Client: What is the starting design, and how does it sit on this DUF484 family protein from Pseudomonadota?

Target: MTAAPAKTAKTIKKTATKSKPALKPAQVLSYLQNNPKFFETHREQLTEQFASGNTVPKKGRMGAGIISLHAAKAERVSRDAENLKVRHQQLISTARGNAEIAESIFTAVLGLIPCRTLADLRKYLQNSLSEQLDVEAIRLFKVGPEETATTLTADQINGLCPQDITTGPMDAAKHRILFGPKTSNIKSVCLMALSTDDDTLHGLLALGSTDATRFHAGQAVTLANFLRRATAGVLAHAS

Starting binder: MEEELEERFEEAMEEMIEILLYAYRSGKSREEAKSEFYRLMEDFKRARYALAEEQYKGDDDDFRFR

The two are predicted to dock like this:
């Protein structure tokens, strides 16, 4: 049962029914939007009408209808302003969090500069960068003719990471290759194919987390791609 | 306009990578490369805040010109 398209009826044909009760709310709203001074122009009549007809169960009956209308409008305006404030604060909080993540990544790649040997680079990535990025494990693999503890074949890397960056759940085959049998409980992984701009593949960088939700498909990868490109460039030169 | 901001992000990232790799190839220390890198980092952060405010821009017509 999937007739989702029928939904549009809600925006549309607000017109007109034949049987015609007086006015539908949408028609009133449209009129008011097109006549922004309506309440000012008709204030006296509206005041008189609401004072005489509106349901106000309390004292102050003459002013109570006007107060009830003003209270409802004030409540809506206040609610809209509060919703806008909440959205604004959420946007600022998100932007602040994103800036902090970006600053972490930028600071992390500056740490590549003193890594003069492959051993220095591997130590920095696996020890210091994992702490900086708050992931459980990082492994660096170079391209080599066969799989070893520190190398993978180009075919293996292309199979593991068919795109520049692949994020998703860990499985036993990937776990064995990337983190070995002793690093247990990695549940999500971010893989980065360390290719340079000339499309030469130099290696693979693997980030592993024990949190299954840390790395997932559909995740924004702009900052990860920055880390990937920086690391690939350094690796290419260090080799 | 949103496309233009995205392009500026990409240009800043390219420049930061070039600074990084130049420093690496030249044997510079981390500290020698740092100030220029941080200057671009601050520009990047400013652009991200501006982009976030633009996504929020339904609040004011005036904001759309910034």
């Amino acid at each position: 049962m999937t007739a989702a398209p029928a939904k549009t009826a809600k925006t549309i044909k607000k017109t007109a029914t034949k049987s015609k009760p007086a006015l539908k709310p949408a028609q009133v709203l449209s009129y008011l939007q097109n006549n922004p001074k309506f309440f000012e122009t008709h204030r006296e009549q509206l005041t008189e009408q609401f004072a005489s007809g509106n349901t106000v169960p309390k004292k102050g009956r003459m002013g109570a209808g006007i107060i009830s209308l003003h209270a409802a409008k004030a409540e809506r305006v206040s609610r809209d302003a509060e919703n806008l404030k909440v959205r604004h604060q959420q946007l600022i909080s998100t932007a602040r969090g994103n800036a902090e993540i970006a600053e972490s990544i930028f600071t992390a790649v500056l740490g590549l500069i003193p890594c003069r040997t492959l051993a220095d680079l591997r130590k920095y990535l696996q020890n210091s960068l994992s702490e900086q990025l708050d992931v459980e494990a990082i492994r660096l693999f170079k391209v080599g003719p066969e799989e070893t503890a520190t190398t993978l074949t180009a075919d293996q890397i292309n199979g593991l990471c068919p795109q520049d960056i692949t994020t998703g759940p860990m499985d036993a085959a990937k776990h064995r290759i990337l983190f070995g049998p002793k690093t247990s409980n990695i549940k999500s992984v971010c893989l980065m194919a360390l290719s340079t701009d000339d499309d030469t593949l130099h290696g693979l960088l693997a980030l592993g987390s024990t949190d299954a939700t840390r790395f997932h498909a559909g995740q924004a990868v702009t900052l990860a791609n920055f880390l990937r490109r920086a690391t690939a460039g350094v690796l290419a030169h260090a080799s | 306009m949103e496309e233009e901001l995205e392009e500026r992000f990409e240009e800043a990232m390219e420049e930061m990578i070039e600074i990084l790799l130049y420093a690496y190839r030249s044997g510079k220390s981390r500290e020698e490369a740092k100030s220029e890198f941080y200057r671009l980092m601050e520009d990047f952060k400013r652009a991200r805040y501006a982009l976030a405010e633009e996504q929020y821009k339904g609040d004011d017509d005036d904001f759309r010109f910034r």

Consultant: Every structure and outcome here comes from computation, not from an assay. The binder lays two helices against a largely helical surface. Its M13, M16, I17, L20, F37 and M41 cover a hydrophobic patch around target F106, V109 and F226. Binder E14 and K45 form salt bridges with target R229 and E103, respectively.

Client: What happens in the first round, with Y24A and Y56F?

Consultant: The variant is a far poorer predicted binder, with no reliable placement. In helix 1, Y24 lies against target I113, V234 and H237 and hydrogen-bonds to the C115 backbone, which alanine's methyl group cannot reproduce. Y56, in helix 2 beside target L84 and H88, loses only a hydroxyl, so Y24A seems the likelier cause.

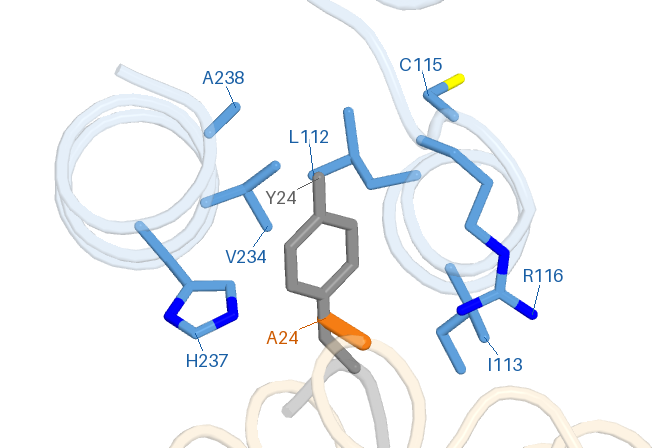
Y24A overlaid on the parent pose near target I113, C115 and H237, with the old side chain gray, the new orange and target residues blue. The close-ups each come from a single predicted structure, whose polar contacts are dashed; the text follows the consensus of the predictions, so the two can differ.

Client: And I17D with Y38D?

Consultant: They are predicted to diminish binding sharply. In the parent sequence, I17 rests on target F226 and R229, and Y38 on target L110. Burying carboxylates against hydrophobic side chains is costly, which may explain why no dependable pose emerges.

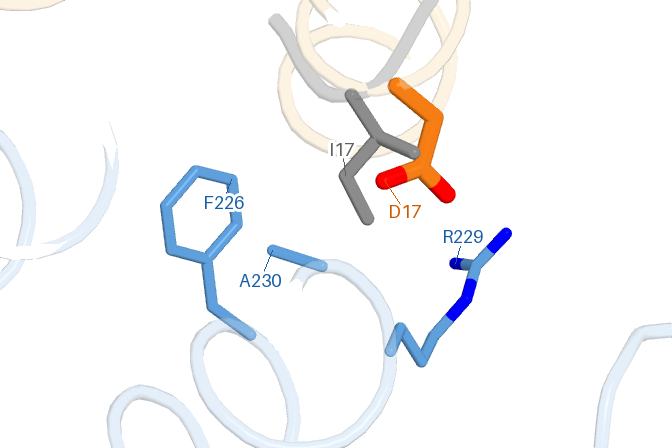
I17D overlaid on the parent pose, beside target F226, R229 and A230.

Client: How do R30E and F37H fare?

Consultant: Predicted binding falls steeply, and the placement is uncertain. Both sit in helix 2: R30 leans on target L110, while F37 spans target F106, V109, L110 and F226. Histidine is probably too polar for that patch, though the charge reversal could also contribute.

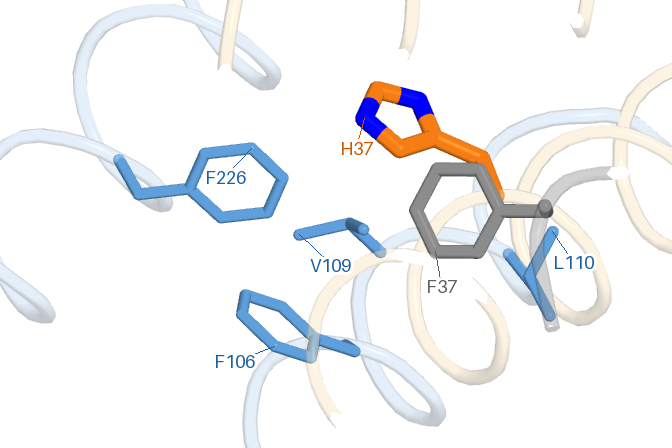
F37H overlaid on the parent pose, among target F106, V109, L110 and F226.

Client: What about K34I and A52N?

Consultant: That gives a much poorer predicted binder, without a trustworthy pose. Along helix 2, K34 only grazes target L110, and A52 target L91 and A95. Such light contacts don't explain the loss.

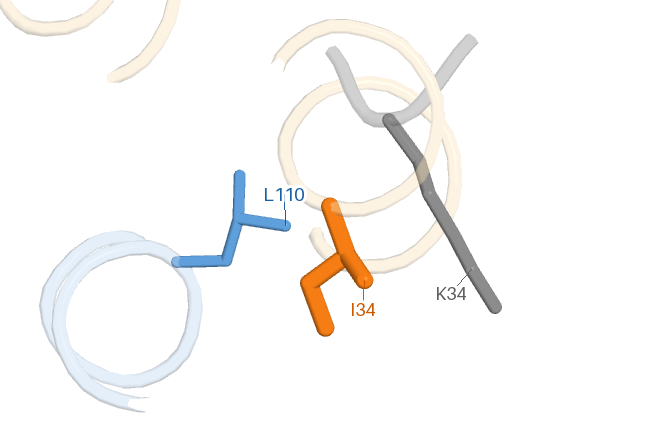
K34I overlaid on the parent pose, near target L110.

Client: And R30Q with M41G?

Consultant: The pair is predicted to diminish binding and leaves the pose unresolved. R30 borders target L110, and M41 covers target E103 and F106. Glycine removes that cover and tends to destabilize helices, a plausible but unisolated cause.

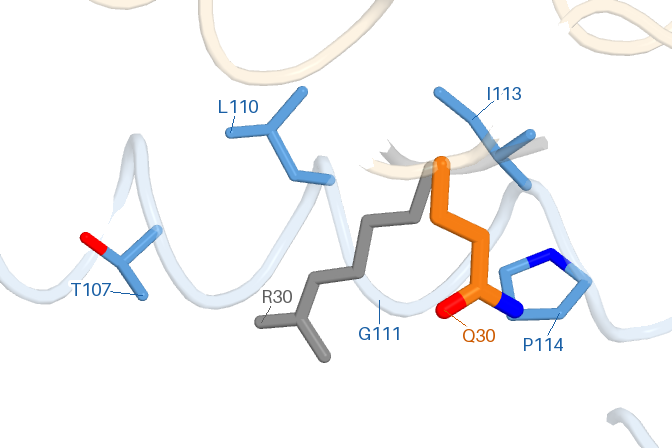
R30Q overlaid on the parent pose, near target T107, L110 and I113.

Client: What do E14D and R30M do?

Consultant: Predicted binding is essentially unchanged, so the parent sequence stays. D14 keeps the salt bridge to target R229, and M30 still meets target L110, although binder K45 loses target A99. Position 30 apparently can manage without a charge.

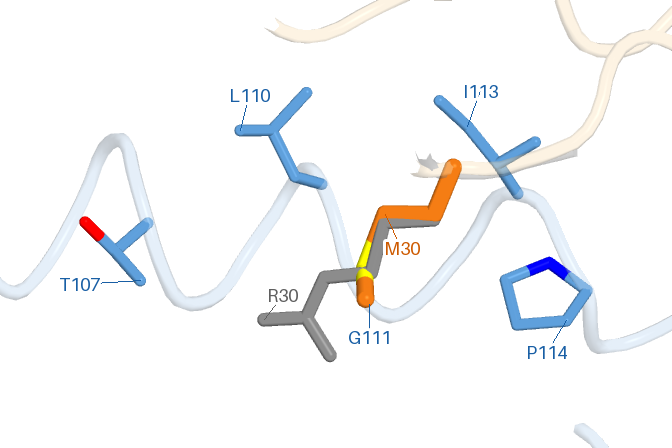
R30M beside target T107, L110 and I113.

Client: How about M13F and L20V?

Consultant: This variant is a far poorer predicted binder and has no credible placement. In helix 1, M13 fits against target F106, T222 and F226, and L20 against target V109, I113 and A230. A rigid ring may crowd the first site, while valine may fall short of the second.

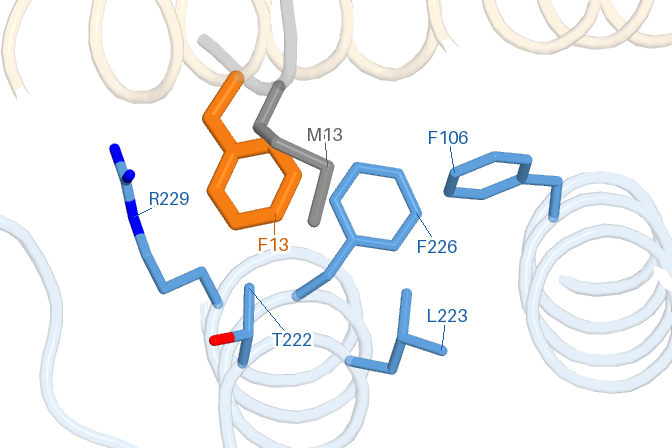
M13F overlaid on the parent pose, near target F106, T222, F226 and R229.

Client: And M13F paired with Y38L?

Consultant: It is predicted to diminish binding, again with an unsettled pose. Leucine replaces the ring lying on target L110. Both pairings cast suspicion on phenylalanine at binder position 13, but neither isolates it.

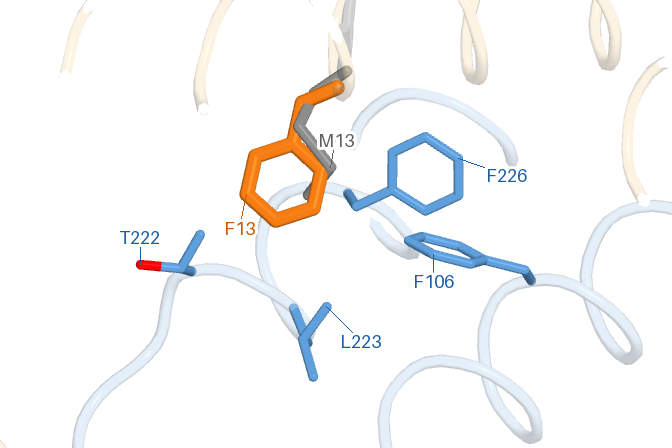
M13F overlaid on the parent pose, near target F106, L223 and F226.

Client: What comes of M13L and Y49L?

Consultant: The result is a better predicted binder and becomes the parent sequence. The pose shifts. L13 keeps target F106 and F226 but loses T222. In helix 2, L49 merely brushes target A95, whereas tyrosine lay against A95 and R96. Leucine may suit the aromatic patch, though the contacts don't explain the gain.

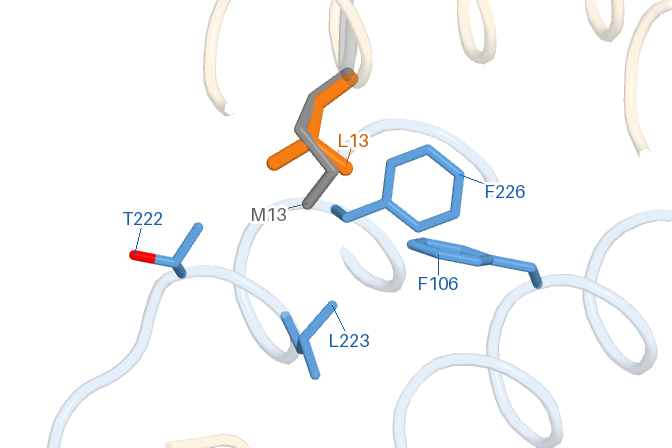
M13L near target F106, T222, L223 and F226.

Client: What about F44T and D62Y?

Consultant: Predicted binding stays about level, and neither is kept. In helix 2, F44 touches target F106 and D62 skims target N98, while their replacements make no consistent contact. Binder F9 picks up target L223, perhaps compensating.

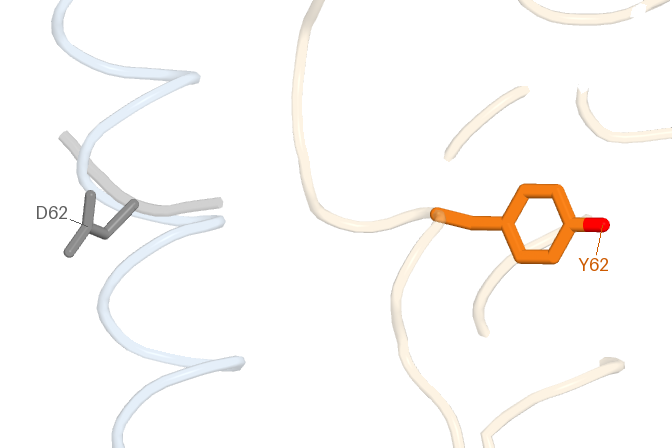
D62Y with the old binder overlaid on the new pose and no target residue close enough to draw.

Client: And R25L with S29I?

Consultant: They are predicted to diminish binding greatly, leaving no convincing pose. R25 in helix 1 lies on target H237, and S29 in the loop just reaches target I113. These edge positions may prefer polar residues, or branched isoleucine may strain the turn.

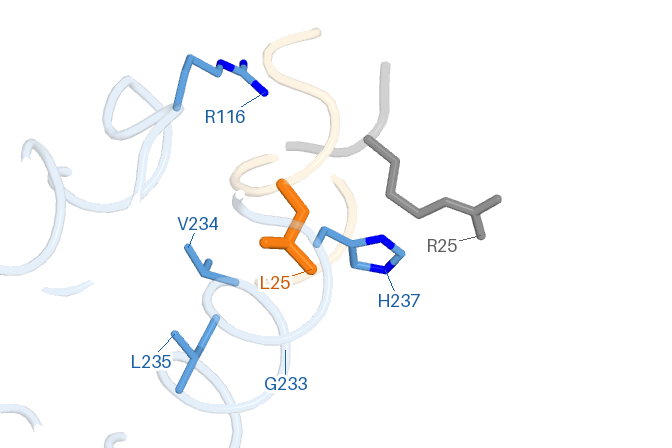
R25L overlaid on the parent pose, near target R116, V234 and H237.

Client: How do I17A and E53N turn out?

Consultant: They make a much poorer predicted binder, whose placement is doubtful. I17 covers target F226, R229 and A230, while E53 in helix 2 meets target I92. Alanine probably leaves a gap. As with I17D, losing isoleucine looks costly, though a second edit clouds both cases.

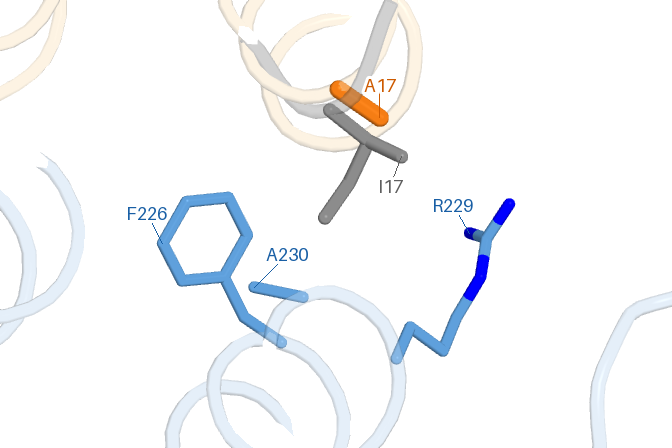
I17A overlaid on the parent pose, beside target F226, R229 and A230.

Client: What about A33F and F37V?

Consultant: Together they are predicted to diminish binding. The pose shifts, F33 presses on target L110 and I113, which alanine only grazed, and binder L49 gains target I92. However, V37 keeps target F106 and L110 while losing V109 and F226. Added bulk nearby seemingly cannot replace the central ring's reach.

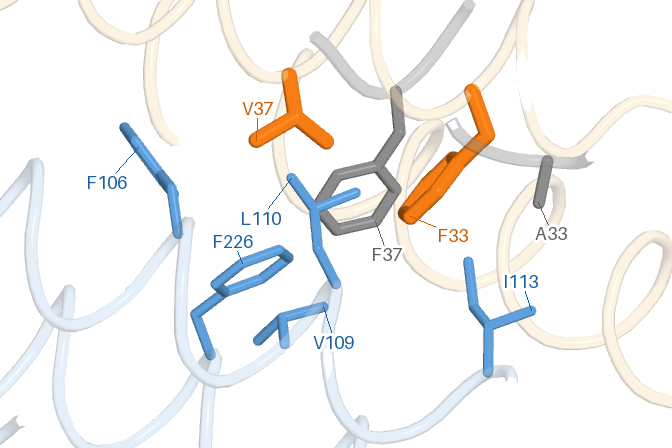
A33F and F37V among target F106, V109, L110, I113 and F226.

Client: And F65V with R66A?

Consultant: Predicted binding hardly changes, so neither carries forward. At the binder's C-terminus, F65 contacts target I105, L207, L223 and A224, and R66 brushes target Q219. Neither replacement holds a contact, suggesting that this tip contributes little.

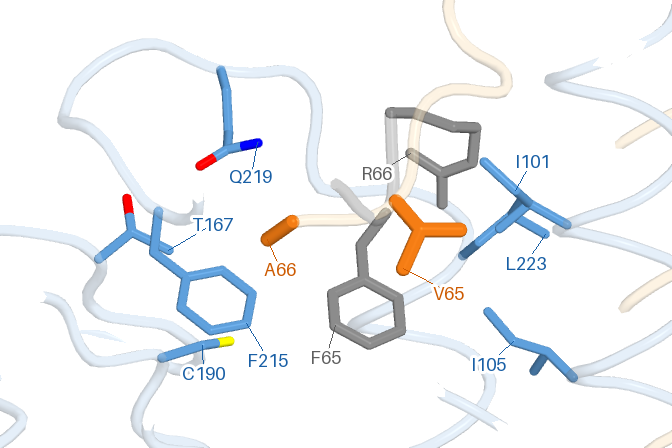
F65V and R66A near target I105, Q219 and L223.

Client: What do F44Y and Y56F do?

Consultant: They are predicted to boost binding, and both enter the parent sequence. Position 44 loses its contact with target F106, position 56 has no persistent contact before or after, and binder F9 gains target L223. That doesn't explain the improvement. Still, Y56F is tolerated here, strengthening the suspicion about Y24A.

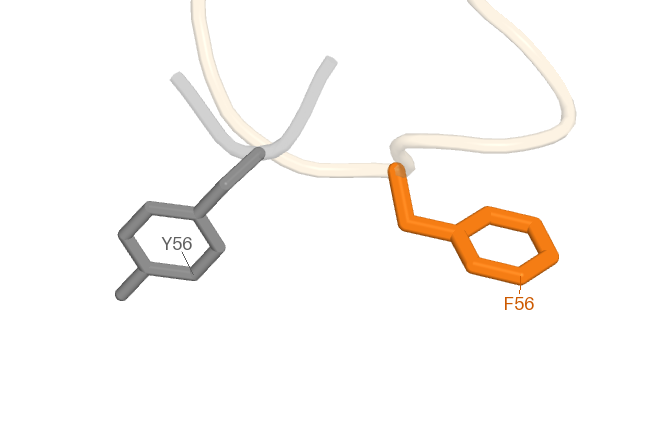
Y56F with the old binder overlaid on the new pose and no target residue close enough to draw.

Client: And R48L with L49Y?

Consultant: This is a better predicted binder, and both edits are kept. Previously without stable contacts, these helix 2 positions now engage: L48 meets target N98 and A99, and the restored Y49 meets target I92, A95 and R96. Their nonpolar surfaces plausibly fit along this target helix. Elsewhere, binder K28, Y38 and Y44 gain contacts, while F9 and K34 lose some.

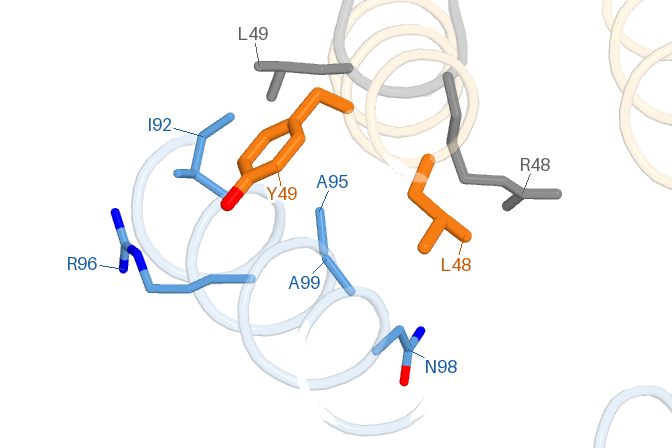
R48L and L49Y near target I92, A95, R96, N98 and A99, with the old binder overlaid on the new pose.

Client: Which design is best overall?

Consultant: That one, carrying M13L, F44Y, R48L and Y56F. It is a far better predicted binder than the start, with a confidently modelled interface.

Final binder: MEEELEERFEEALEEMIEILLYAYRSGKSREEAKSEFYRLMEDYKRALYALAEEQFKGDDDDFRFR

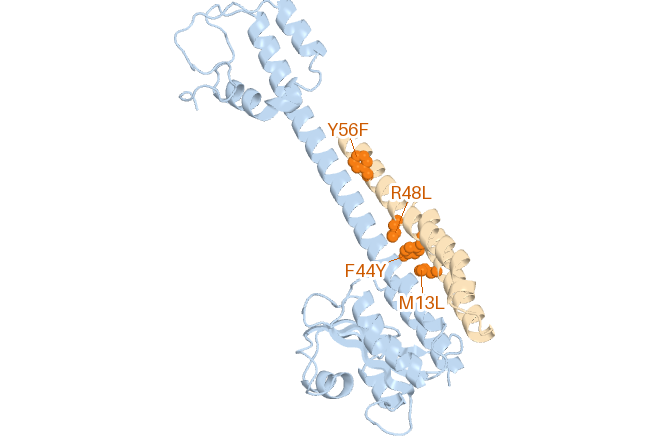
The final complex, with the target pale blue, the binder pale orange and side chains differing from the start as orange spheres.

Client: So what does this target want from a binder?

Consultant: Paired edits limit certainty, but the predictions favor hydrophobic cover over target F106, V109, L110 and F226, from binder L13, M16, I17, L20, F37 and M41. At one end, they favor binder Y24 by target C115 and H237. Toward the other, they favor binder L48 and Y49 along target I92 to A99, with F56 by target L84 and H88. Either acidic residue at binder position 14 can pair with target R229, and position 44 and the C-terminal tip look tolerant. The predictions argue against shrinking the central side chains, making them polar, or placing phenylalanine at binder position 13.